Q: The target is a YolD-like family protein from Marinococcus.

Target sequence: MNEEQKTIARIIAAEWEKETEDWKQKERLLRKAWAEKHELRLYWKNEENTVVTIGTCTYIDHIKRLIHWKDEQGSYYNVSFEQILSVEKGRGDS

Starting minibinder: SMVRMLKRLGKKNFPEYAKDFEEAFEEAEAAGENGLFVLPRRVKSFPQEEQDVFLKLLKMALNQ

The two are predicted to dock like this:
């Protein structure tokens, strides 16, 4: 058994597991907000900028790995999982 | 090698996904010593369900 390959595999597994758990927590917040009819604060990358928008997630596409986001002005965005930096409860819970 | 172990475990434990991973494993095997850097990059484009399978394979291989 190659110890270097085991070490690399442990690093990959740890990073992969953290990313998976981070996404699952974001997804749980998105689904909970939809069920409870409240808005979220989405921190995400739009091209080269970090953007903060208040709105709702209207659909999660696990195949394309993106969400449909509607901001409070009524504009729609397709936001990929990788673009999402953070999800927080919106107004009234700051 | 770790790549060959991952391939064997995948065929044994997750045969339903074996076809989807086939090209990724072929590319990783062809990369030799760099296979563990190639394989994750290919799997990152897969649906989330299959990315979860990859993590399970890594954990299984590390417990061998």
């Amino acid at each position: 058994m190659n110890e270097e390959q085991k070490t690399i595999a442990r690093i990959i597994a740890a990073e992969w597991e953290k990313e998976t758990e981070d996404w699952k927590q974001k997804e749980r917040l998105l689904r909970k907000a939809w069920a409870e009819k409240h808005e979220l604060r989405l921190y995400w990358k739009n091209e080269e900028n970090t953007v903060v928008t208040i709105g709702t997630c209207t659909y999660i596409d696990h195949i394309k790995r993106l969400i449909h986001w509607k901001d409070e002005q009524g504009s729609y965005y397709n936001v990929s999982f990788e673009q999402i930096l953070s999800v927080e409860k919106g107004r009234g819970d700051s | 090698s770790m790549v060959r172990m991952l391939k064997r475990l995948g065929k044994k434990n997750f045969p339903e996904y074996a076809k989807d991973f086939e090209e990724a494993f072929e590319e990783a095997e062809a990369a030799g010593e760099n296979g563990l850097f190639v394989l994750p990059r290919r799997v990152k484009s897969f649906p989330q369900e299959e990315q979860d399978v990859f993590l399970k394979l890594l954990k299984m291989a590390l417990n061998q």

A: Every structure and every mutation's effect discussed here is a computed prediction, not a measurement.

Q: What does R41D, in the binder's third helix, do?

A: The mutant is predicted to bind far worse than the starting design, which remains the incumbent. R41 has no stable contact with the target, yet with aspartate there the binder cannot be placed reliably. The charge reversal may matter, but the contacts offer no explanation.

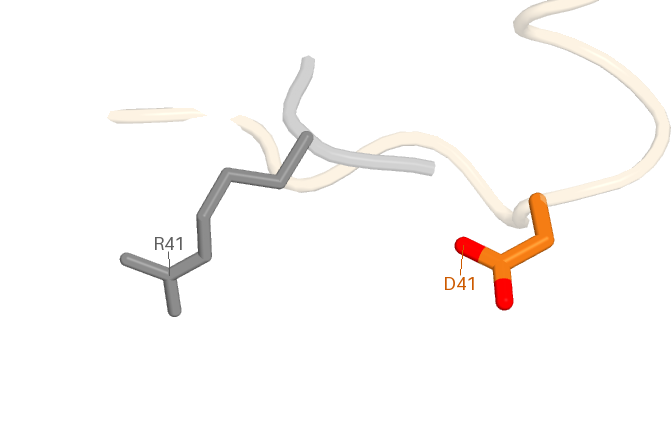
R41D overlaid on the incumbent's pose, with the old side chain gray and the new one orange; target residues, blue in close-ups, are too distant to appear. Dashes in these pictures mark polar contacts in a single prediction; some don't hold up in repeat predictions, and the text doesn't count them.

Q: What about L55G, in the fourth helix?

A: It is predicted to bind better and becomes the incumbent. L55 rests against the target's A13, W16 and E17, whereas glycine only grazes W16, and the binder's L62 also loses contact with target K6. Since less contact accompanies a gain, leucine may crowd the target helix here.

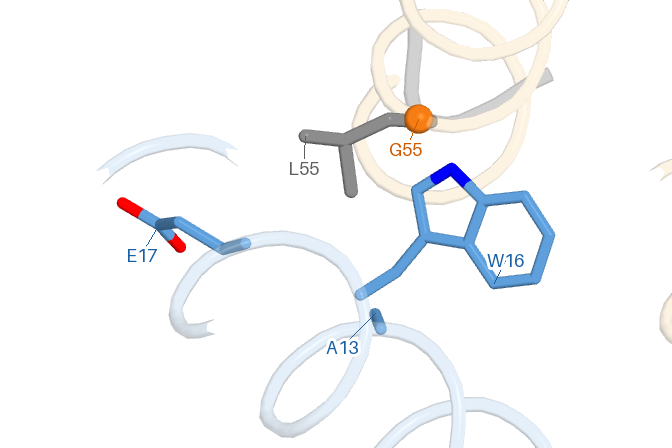
L55G beside target residues A13, W16 and E17.

Q: How does R42M, in the third helix, fare?

A: It comes out far behind in the prediction and is dropped. Like its neighbour R41, R42 has no consistent partner on the target, but replacing it leaves the binding arrangement uncertain. These arginines may support the binder's fold or charge balance, though the contacts cannot confirm that.

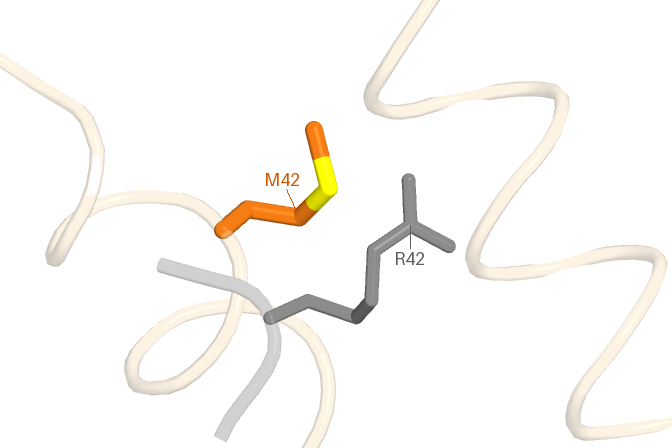
R42M overlaid on the incumbent's pose, with no target residue near enough to draw.

Q: And P40N, in the same helix?

A: This mutant scores below the incumbent, so proline stays. Asparagine keeps proline's contact with target I12 and adds a hydrogen bond to target W16, while binder L36 picks up target A9. However, binder M2 loses its packing and backbone hydrogen bond with target Q5, and binder Q51 its backbone hydrogen bond to W16. The new bond apparently fails to repay those losses.

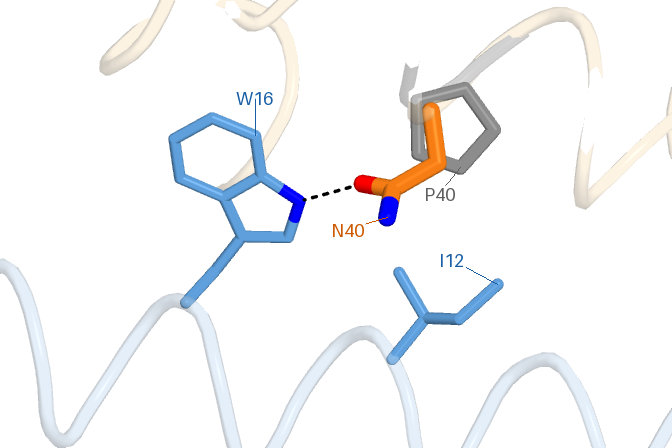
P40N with the target's I12 and W16.

Q: What happens with N34K, in a binder loop?

A: The prediction is essentially level, and the incumbent stands. Neither asparagine nor lysine engages the target consistently, which probably explains why the added charge makes so little difference.

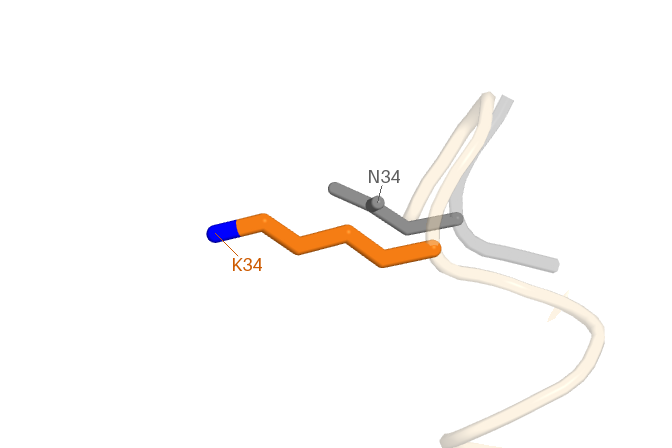
N34K, with no target residue within drawing range.

Q: Suppose the third helix takes L36E and K44G together.

A: Predicted binding is much weaker, and neither is kept. In the incumbent, L36 lies against target Q5 and I8, while K44 lies against target W16 and forms a salt bridge with E19. The mutant has no dependable placement. Glutamate brings charge to a partly hydrophobic contact, and glycine removes the salt-bridging side chain, so either or both could be responsible.

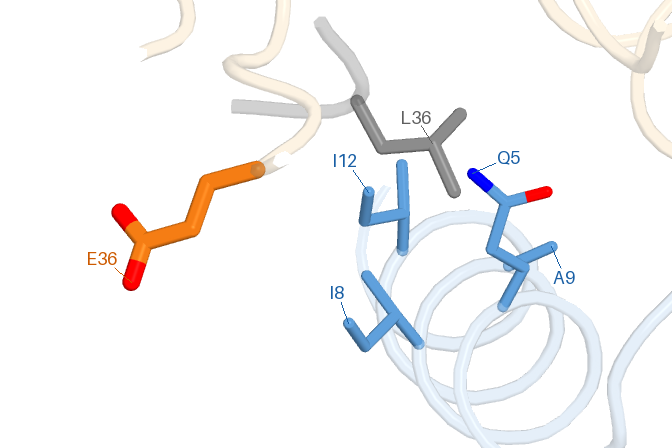
L36E overlaid on the incumbent's pose, near target Q5, I8, A9 and I12.

Q: What does K44Y do on its own?

A: It scores far below the incumbent, which keeps its lysine. The mutant complex is too uncertain to show what tyrosine touches. Lysine offers both a hydrocarbon stem for target W16 and a positive tip for target E19, and an uncharged ring presumably cannot fill both roles.

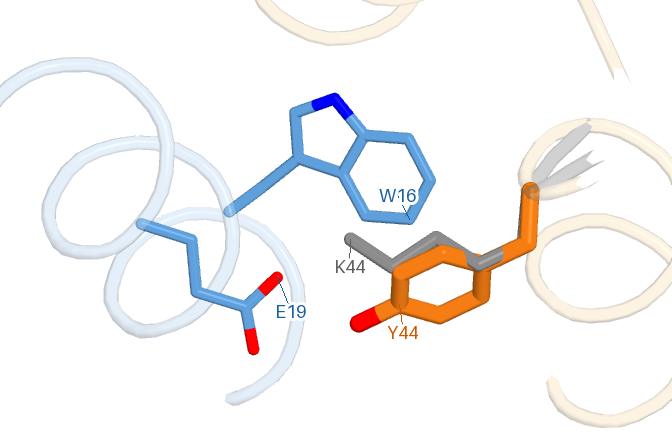
K44Y overlaid on the incumbent's pose, with target W16 and E19.

Q: How about S1D, at the binder's amino terminus?

A: The mutant is predicted to bind worse and is set aside. Serine and aspartate both just brush target Q5. The losses lie elsewhere: binder Q48 gives up a backbone-to-backbone hydrogen bond with target H62, and binder Q51 its packing against target R65. How the terminal mutation would cause this is unclear.

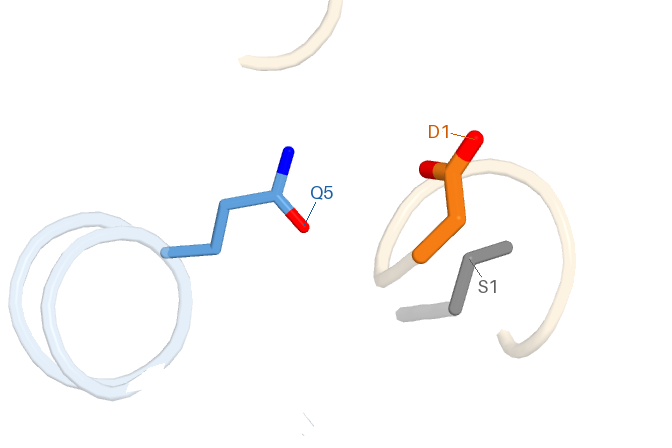
S1D next to the target's Q5.

Q: What comes of pairing G55W with L62I in the fourth helix?

A: The pair falls far behind in the prediction and is discarded. In the incumbent, G55 hardly reaches target W16, and L62 sits against target A9 and R10. No reliable arrangement emerges for the mutant. A bulky tryptophan would fit the idea that position 55 is short of room, but the branching of isoleucine could also contribute.

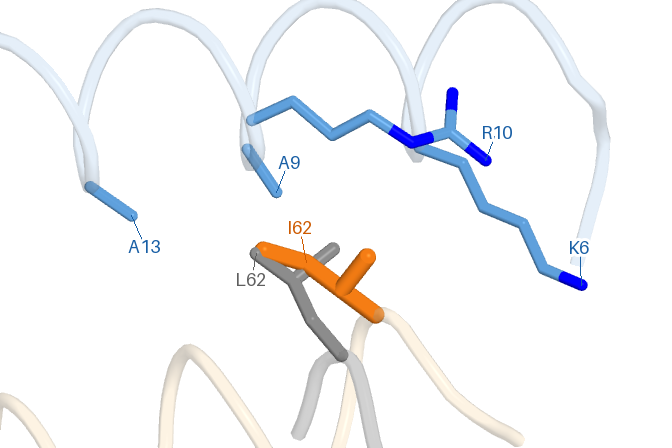
L62I among target residues K6, A9, R10 and A13.

Q: And F37Y, in the third helix?

A: It scores about the same as the incumbent, so phenylalanine is retained. Both rings lean on target I8, suggesting that the ring supplies the contact and the added hydroxyl is merely tolerated.

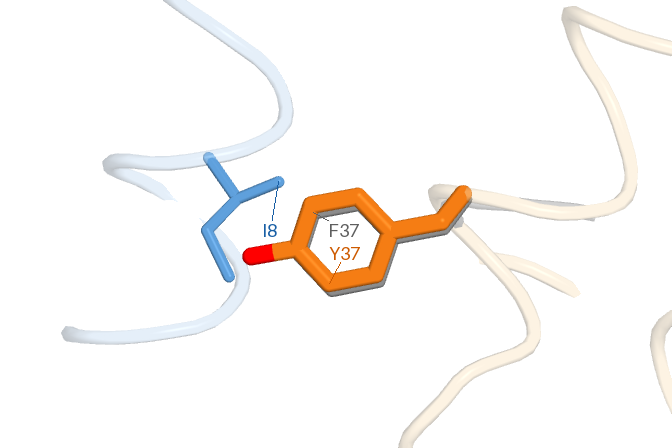
F37Y alongside the target's I8.

Q: Where does F54M, in the fourth helix, land?

A: Far below the incumbent in the prediction, so F54 stays. Phenylalanine packs against target W16, and with methionine the binder's position becomes doubtful. Both side chains are hydrophobic, so the rigid aromatic shape seems to matter, whether for meeting the tryptophan or for bracing the binder itself.

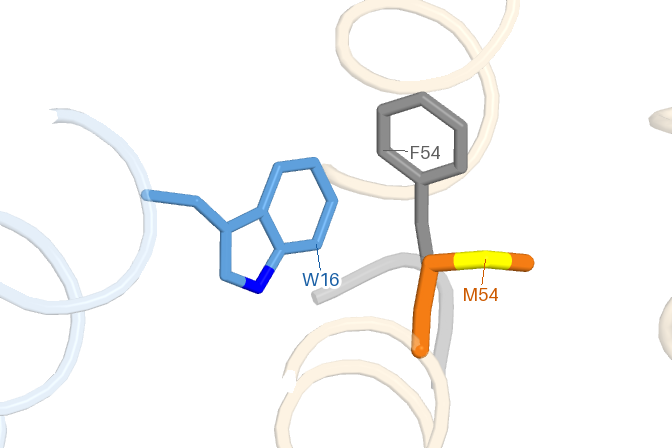
F54M with the target's W16.

Q: What is the effect of L36V, in the third helix?

A: This mutant is predicted to bind much more weakly and is not carried forward. Leucine reaches target Q5 and I8, while the valine version yields no trustworthy complex. Valine is shorter and less suited to helices. Here a change at position 36 is damaging alone, which suggests that hydrophobicity without leucine's shape is not enough.

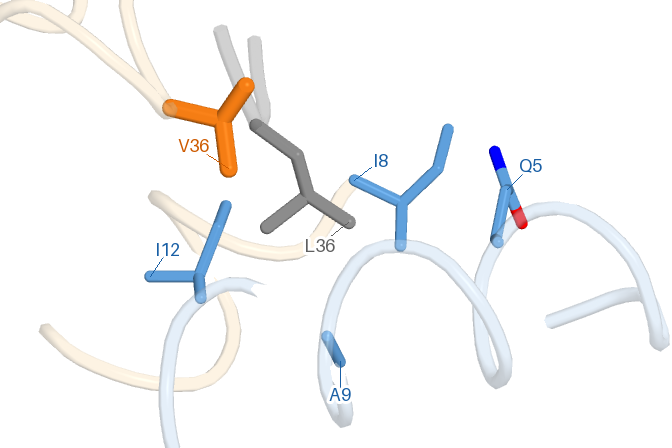
L36V near target residues Q5, I8, A9 and I12.

Q: How do Q48R and L58A, both in the fourth helix, do together?

A: They score far below the incumbent, and both are dropped. Q48 hydrogen-bonds to target R65 and, backbone to backbone, to target H62, while L58 covers target I12 and A13. The mutant cannot be positioned with any certainty. Arginine might repel R65 and alanine might leave a hydrophobic gap, but their effects cannot be separated.

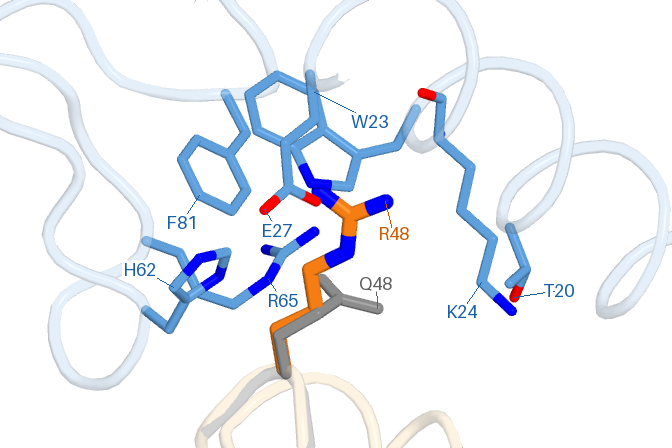
Q48R overlaid on the incumbent's pose, with target T20, W23, K24, E27, H62, R65 and F81.

Q: What about F46A with P47S, in the loop before the fourth helix?

A: This mutant comes out ahead in the prediction and takes over as the incumbent. Position 46 only skims target R65, before and after. P47 rests on target I63, whereas serine lightly touches H62, I63 and R65. These contacts do not clearly explain the gain. A less bulky, more flexible loop may settle more easily, but neither mutation can be credited alone.

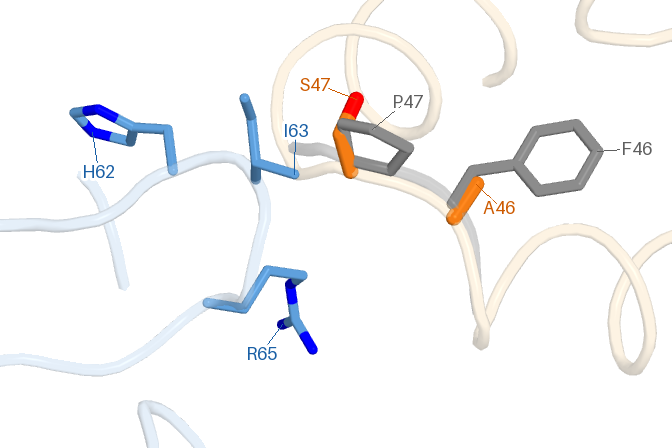
P47S and F46A with target H62, I63 and R65.

Q: And E22R in the second helix, combined with E49P in the fourth?

A: The combination is predicted to bind more tightly, so both join the incumbent. Position 22 has no lasting target contact with either side chain. E49 has none either, but proline packs against target H62. Proline is often tolerated near the start of a helix, so that contact is a plausible benefit, although the pair's shift toward positive charge could also matter.

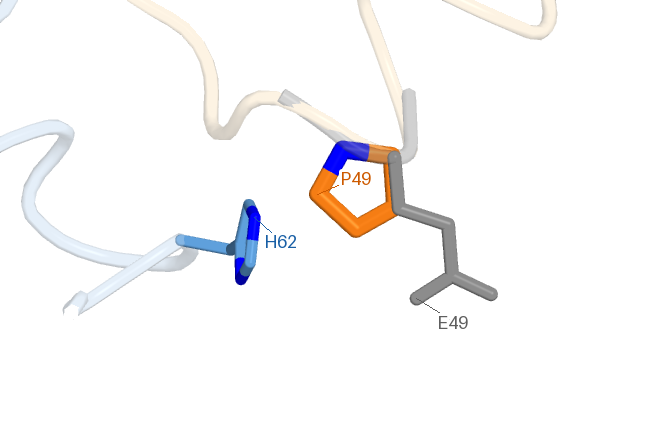
E49P beside the target's H62.

Q: What do M2H, in the first helix, and A46Y, in the loop, do together?

A: Predicted binding is about unchanged, and the incumbent holds. M2 touches target M1, Q5, K6 and A9, with a backbone hydrogen bond to Q5, whereas histidine keeps only M1 and A9. Tyrosine, like alanine, scarcely meets target R65. Binder L62 gains target A13, while binder M5 loses target M1 and binder L36 loses target Q5. Either these contacts matter little or the changes offset each other.

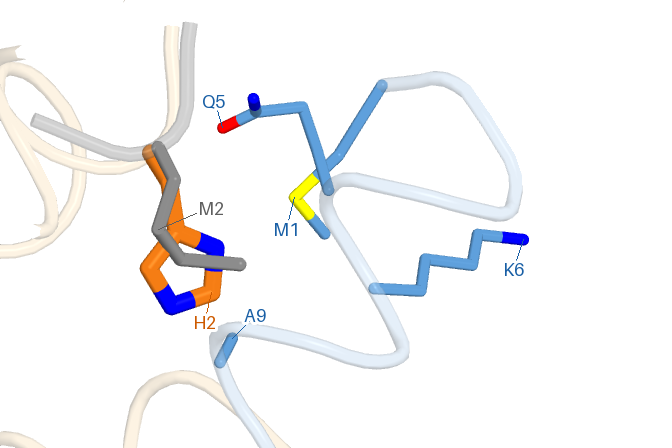
M2H with target residues M1, Q5, K6 and A9.

Q: Which design is best overall?

A: The one carrying E22R, F46A, P47S, E49P and L55G. It is predicted to bind far better than the starting design, and its interface is modelled with confidence.

Its sequence: SMVRMLKRLGKKNFPEYAKDFREAFEEAEAAGENGLFVLPRRVKSASQPEQDVFGKLLKMALNQ

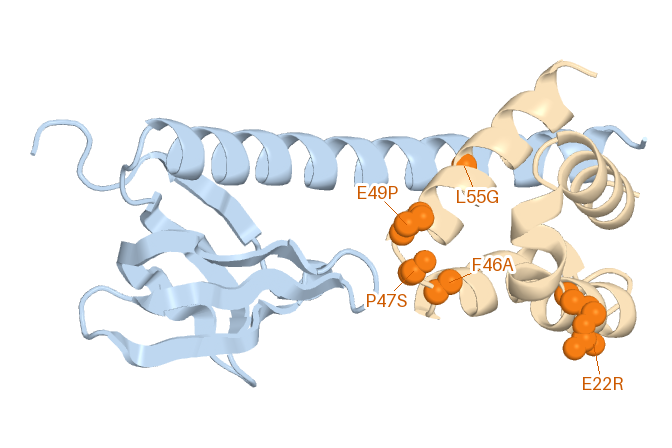
The whole final complex, with the target pale blue, the binder pale orange and side chains that differ from the start as orange spheres.

Q: So what does this target want from a binder?

A: The predictions favor hydrophobic cover along the target helix bearing I8, A9, I12, A13 and W16. The binder's L36 and an aromatic ring at 37 meet I8, its P40 and L58 meet I12, and its M2 and L62 meet A9. Target W16 is the hub, surrounded by binder P40, V43, K44, Q51, F54 and L58. Lysines at binder positions 44 and 59 pair with target E19 and E17, respectively.

Further along, binder Q48 nestles against target W23 and F81 while hydrogen-bonding to H62 and R65, flanked by binder S47 on target I63 and binder P49 on H62. The support for S47 and P49 comes only from paired mutations.

The predictions also favor glycine over leucine at binder position 55, and keeping R41 and R42 despite their lack of steady target contact. They argue against valine at 36, asparagine at 40, tyrosine at 44, methionine at 54 and aspartate at 1. Preserving side-chain shape and charge pairing, while leaving room at 55, appears to matter more than simply adding contacts.